Scientist: The target is a YecR family lipoprotein from Pasteurellaceae: MKKLLMAACIVGLLTACASEQKRYVATGGSKADGVINLSYEQRYYERSSPNPNQGLRLAQKRCRQWGYQNAERFSGHTSKCNQVRGHKCLSYLITVQYQCF

The starting binder is a nanobody, numbered sequentially along its chain: QVQLQESGGGLVQPGGSLRLSCAASGSISRIDAMGWYRQAPGKQREPVAISFSGGRTKYAEPVKGRFTISRDNAQNKVYLQMNSLKPEDTAVYYCWLLPYGGTTASWGQGTQVTVSS

How does it sit?

Colleague: Every structure and outcome here comes from a prediction model, with no binding measured. The nanobody covers target strands and a loop running from Phe74 to His77. Its Asp32, Ala33, Phe52, Trp96 and Leu98 gather around the target's Phe74. In CDR2, Arg56 and Lys58 form salt bridges with target Glu72, while framework residues Tyr37, Arg45 and Trp107 meet target Asp33.

Scientist: What does the replacement Phe52Tyr do in CDR2?

Colleague: Phe52 lies against the target's Glu72, Phe74 and Phe101. The variant is a far poorer predicted binder, and the model cannot place it with confidence. The added hydroxyl may not fit this largely aromatic patch, or may be buried without a partner.

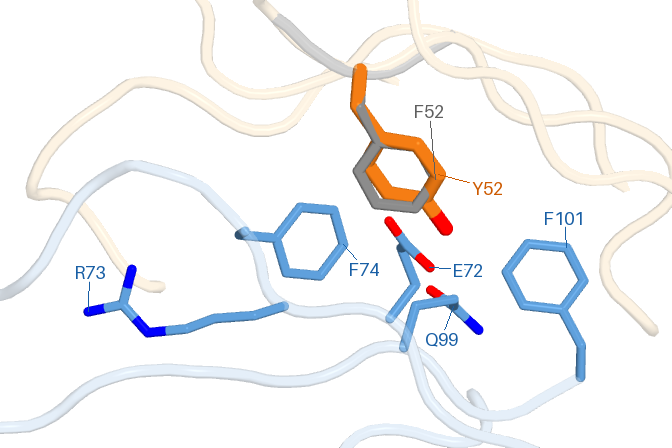
Phe52Tyr, overlaid on the earlier pose near target Glu72, Phe74 and Phe101, with the old side chain gray, the new one orange and target residues blue. The close-ups each come from a single predicted structure, whose polar contacts are dashed; the text follows the consensus of the predictions, so the two can differ.

Scientist: And Asp32Ser, in CDR1?

Colleague: Asp32 rests on target Phe74 and Ser75 and hydrogen-bonds to the backbone of Ser75 and Gly76. Predicted affinity is much lower, and no reliable pose emerges. Serine may be too short to make those bonds.

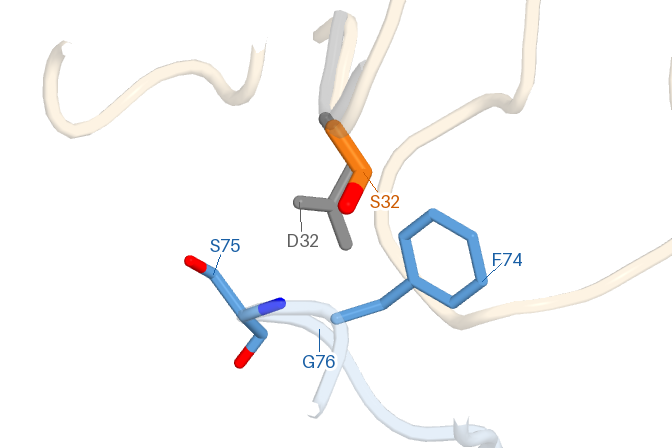
Asp32Ser, overlaid on the earlier pose beside target Phe74, Ser75 and Gly76.

Scientist: What about Leu98Lys, in CDR3?

Colleague: Leu98 packs against target Phe74. This variant is predicted to bind better and becomes the running best. Lysine keeps that contact and also reaches target Gln97, packing against it and forming a hydrogen bond. Its hydrocarbon stem probably stands in for leucine while its amine finds a polar partner.

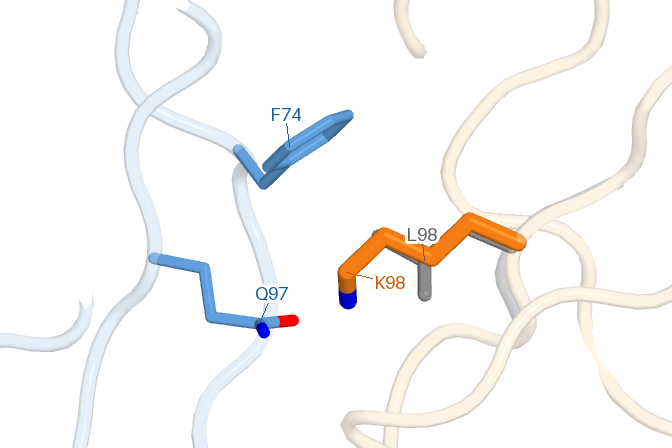
Leu98Lys with target Phe74 and Gln97.

Scientist: Suppose that lysine then changes, as Lys98Gly?

Colleague: That removes the side chain spanning target Phe74 and Gln97, and is predicted to be strongly deleterious. Glycine only grazes Phe74. The binder's Pro99 picks up both target residues, but its Asp32 loses contact with Phe74 and the bond to Gly76. A gap and a looser CDR3 could both contribute.

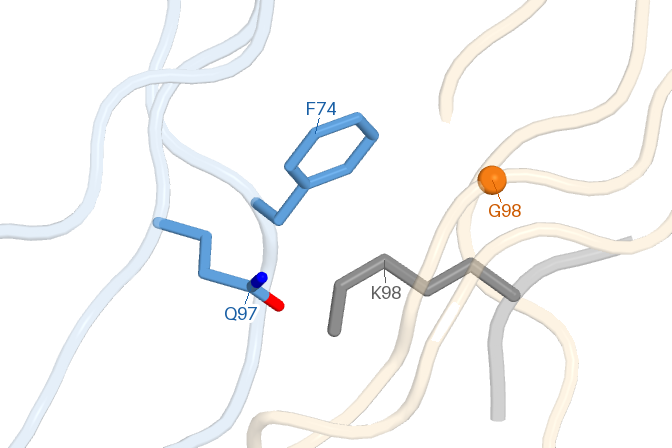
Lys98Gly with target Phe74 and Gln97.

Scientist: How does Ala105Lys fare, further along CDR3?

Colleague: Ala105 has no stable contact with the target. Predicted affinity is higher with lysine, so this is now the running best. Lys105 hydrogen-bonds to target Gln99 and the backbone of target Asp33, and the binder's Trp107 gains a bond to Asp33. The new bonds apparently outweigh the losses, which include the salt bridge from framework Arg45.

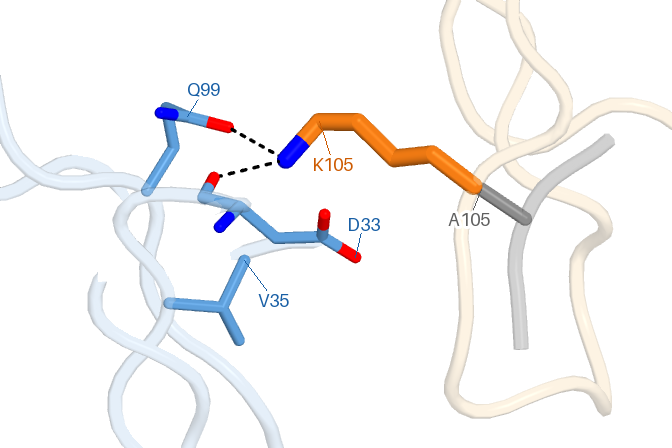
Ala105Lys with target Asp33, Val35 and Gln99.

Scientist: What happens with Tyr59Glu, in CDR2?

Colleague: Tyr59 only brushes target Phe101. The replacement is predicted to be neutral and is not kept. Glutamate is just as peripheral, which may be why it matters little, although the binder's Arg45 regains its salt bridge to target Asp33.

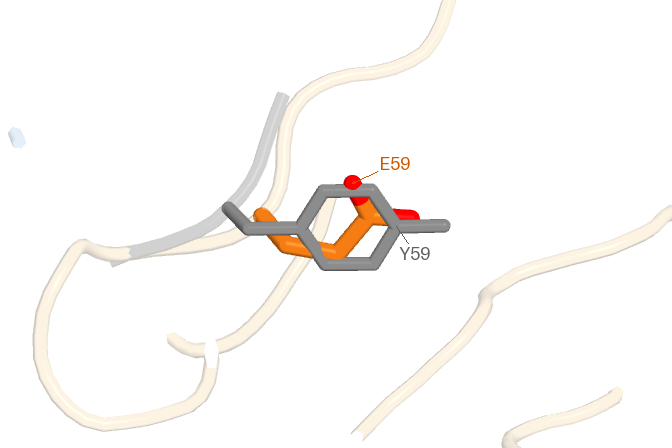
Tyr59Glu, with no target residue near enough to be drawn.

Scientist: Back in CDR1, what about Asp32Asn?

Colleague: The aspartate bonds to the backbone of target Ser75 and Gly76. Predicted affinity is essentially unchanged, and the running best stands. Asparagine still touches Phe74 and bonds to the Ser75 backbone, though not to Gly76. Similar shape and hydrogen-bonding ability seem to be enough, even without the charge.

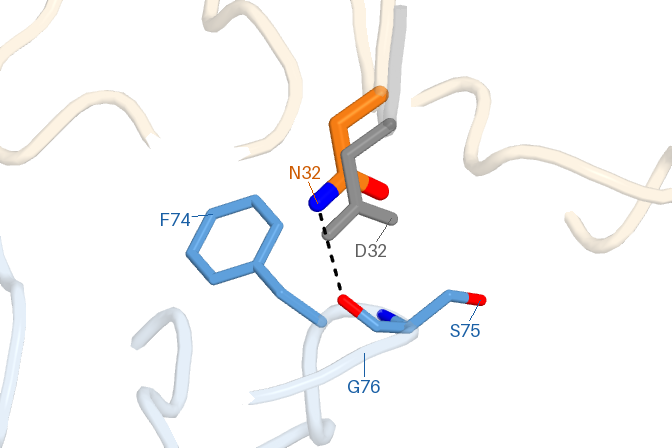
Asp32Asn with target Phe74, Ser75 and Gly76.

Scientist: And Lys98Ile, in CDR3?

Colleague: Lys98 touches target Phe74 and bonds to Gln97. The isoleucine variant is a poorer predicted binder. Like the original leucine, it contacts Phe74 alone. That suggests covering the ring does part of the job here, and reaching Gln97 adds to it.

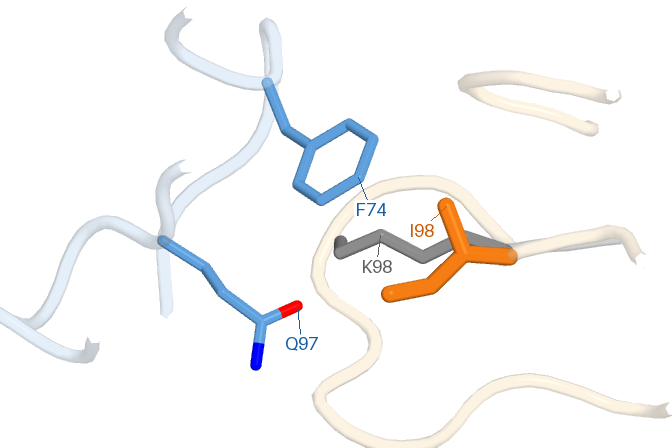
Lys98Ile with target Phe74 and Gln97.

Scientist: What does Asp32Gly do?

Colleague: It removes the CDR1 side chain that holds the target's Phe74 to Gly76 stretch. The variant is predicted to bind worse. Glycine makes no lasting contact, and the binder's Arg56 loses its bond to the backbone of target Arg73. Lost anchoring is the likely cause, but the contacts do not explain why glycine costs less than serine.

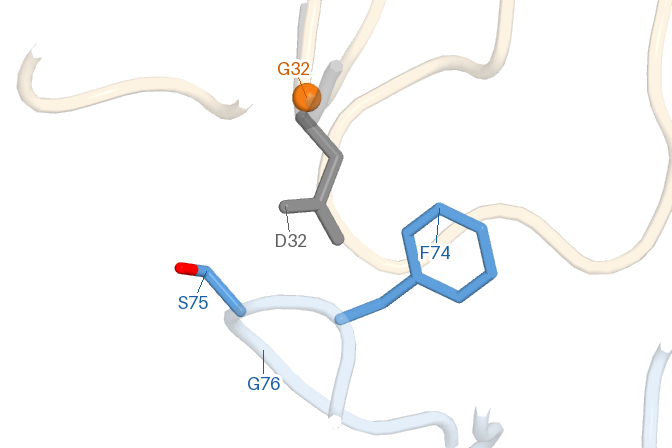
Asp32Gly with target Phe74, Ser75 and Gly76.

Scientist: And a larger residue there, Asp32Tyr?

Colleague: Aspartate sits close against the backbone of that same target loop. With tyrosine, predicted affinity is far lower and the pose is uncertain. The ring is probably too bulky for a site that suits a compact carboxylate or amide.

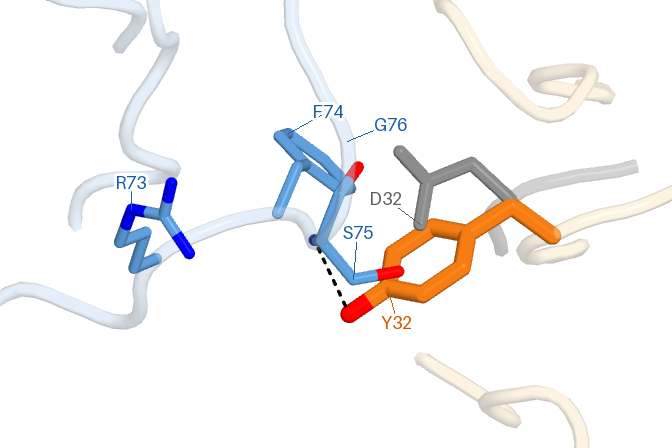
Asp32Tyr with target Arg73, Phe74, Ser75 and Gly76.

Scientist: What about Thr104Arg, in CDR3?

Colleague: Thr104 scarcely reaches target Asp33. The replacement is predicted to be beneficial and joins both lysines in the running best. Arginine forms a salt bridge with Asp33 and a hydrogen bond with target Ser30, packing against each. Framework Arg45 also gains a bond to the backbone of target Ala32. Length and positive charge plausibly let Arg104 engage what threonine could not.

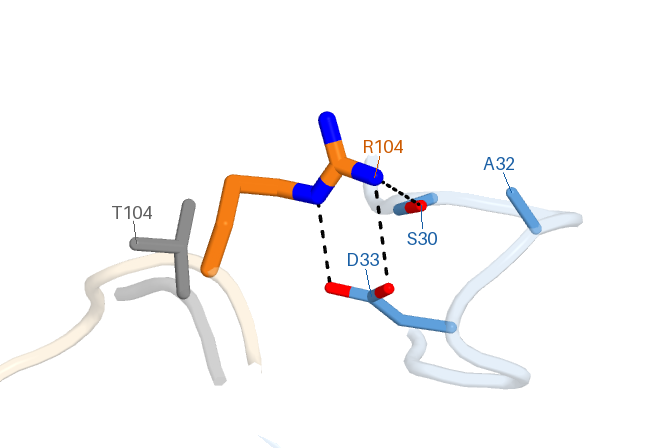
Thr104Arg with target Ser30, Ala32 and Asp33.

Scientist: How about Ala33Leu, in the binder's CDR1?

Colleague: Its methyl group sits against target Phe74. The leucine variant is predicted to bind much worse, with no dependable pose. The space around that ring is probably already full, so extra hydrophobic bulk would crowd it.

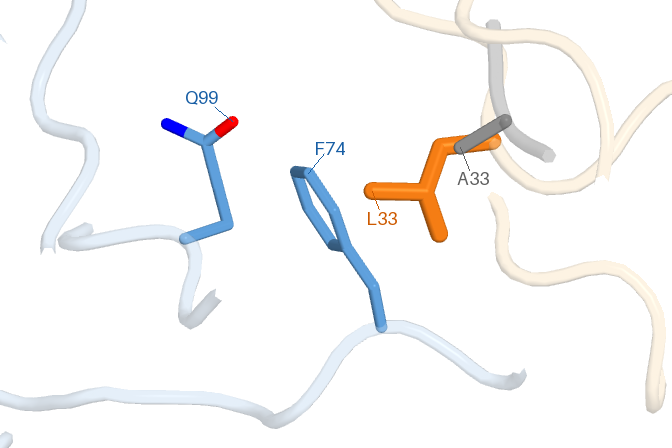
Ala33Leu with target Phe74 and Gln99.

Scientist: And Gly101Ala, in CDR3?

Colleague: Gly101 skims target Gly76, His77 and Thr78. The variant is predicted to bind about as well, and glycine stays. Alanine only brushes His77 and Thr78, so there seems to be room for a methyl group but little for it to do.

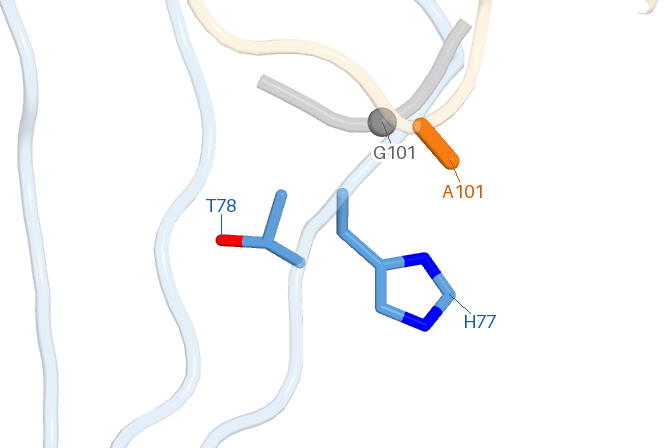
Gly101Ala with target His77 and Thr78.

Scientist: Next door, what does Tyr100Pro do?

Colleague: The binder's Tyr100 lies on target Ser75 and Gly76. Proline is predicted to be deleterious. It makes no consistent contact, the binder's Asp32 trades its bond to Gly76 for another to Ser75, and Lys98 stops packing against target Gln97. Both the missing aromatic ring and proline's constrained backbone may be responsible.

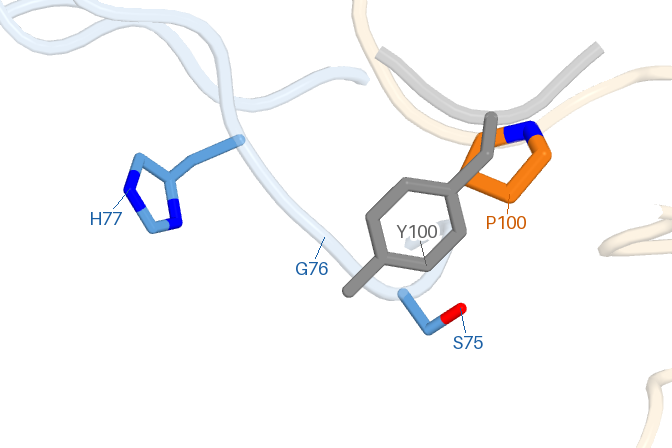
Tyr100Pro with target Ser75, Gly76 and His77.

Scientist: What about Arg104Leu?

Colleague: Arg104 pairs with target Asp33 and bonds to Ser30. Leucine gives a poorer predicted binder. It finds no steady partner, and neighbouring Lys105 loses some of its contact with Asp33. This supports the idea that the site needs charge and reach, which neither leucine nor threonine supplies.

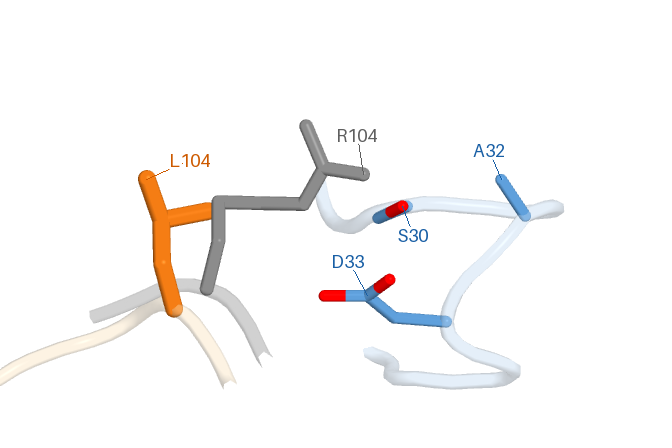
Arg104Leu with target Ser30, Ala32 and Asp33.

Scientist: And Tyr59Phe, in CDR2?

Colleague: The tyrosine makes only glancing contact with target Phe101. Predicted affinity stays about the same, so the running best is unchanged. Phenylalanine's contact is equally faint. Together with the glutamate variant, this suggests that neither the hydroxyl nor the ring contributes much.

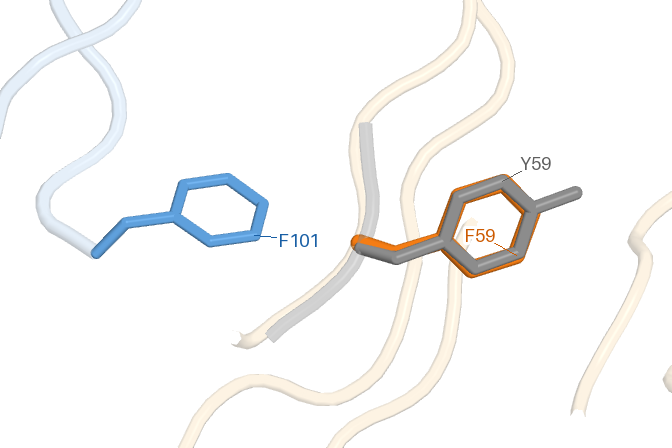
Tyr59Phe with target Phe101.

Scientist: Which design is best overall?

Colleague: The one carrying Leu98Lys, Ala105Lys and Thr104Arg, all in CDR3. It is a far better predicted binder than the start, and its interface is modelled with confidence. Its sequence is: QVQLQESGGGLVQPGGSLRLSCAASGSISRIDAMGWYRQAPGKQREPVAISFSGGRTKYAEPVKGRFTISRDNAQNKVYLQMNSLKPEDTAVYYCWLKPYGGTRKSWGQGTQVTVSS

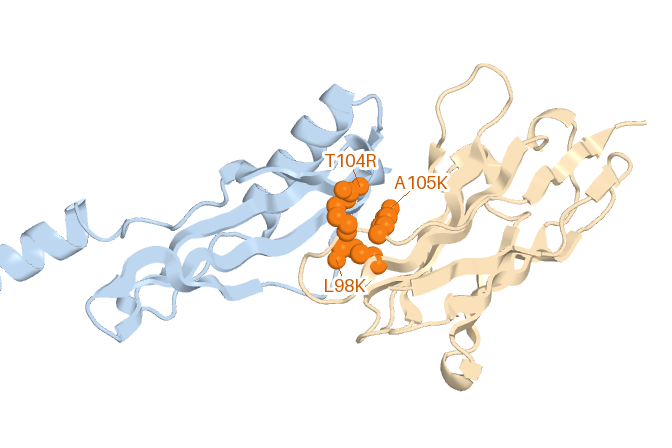
The final complex, with the target pale blue, the binder pale orange and the side chains that differ from the start as orange spheres.

Scientist: So what does this target want from a binder?

Colleague: The predictions favor a close fit around target Phe74, with a small alanine at binder position 33 and phenylalanine at 52. Against the adjoining loop, they favor aspartate or asparagine at 32 and keeping Tyr100. Long, positively charged CDR3 side chains suit the polar surface nearby: Lys98 for target Phe74 and Gln97, Arg104 for Ser30 and Asp33, and Lys105 for Asp33 and Gln99. The binder's Arg56 and Lys58 also pair with target Glu72, though no variant tests them.

Binder positions 59 and 101 tolerate the replacements tried, without gain. The predictions argue against added bulk at 33, a hydroxyl on the ring at 52, much smaller or larger residues at 32, glycine at 98, proline at 100, and purely hydrophobic side chains at 98 or 104, where a polar partner is within reach.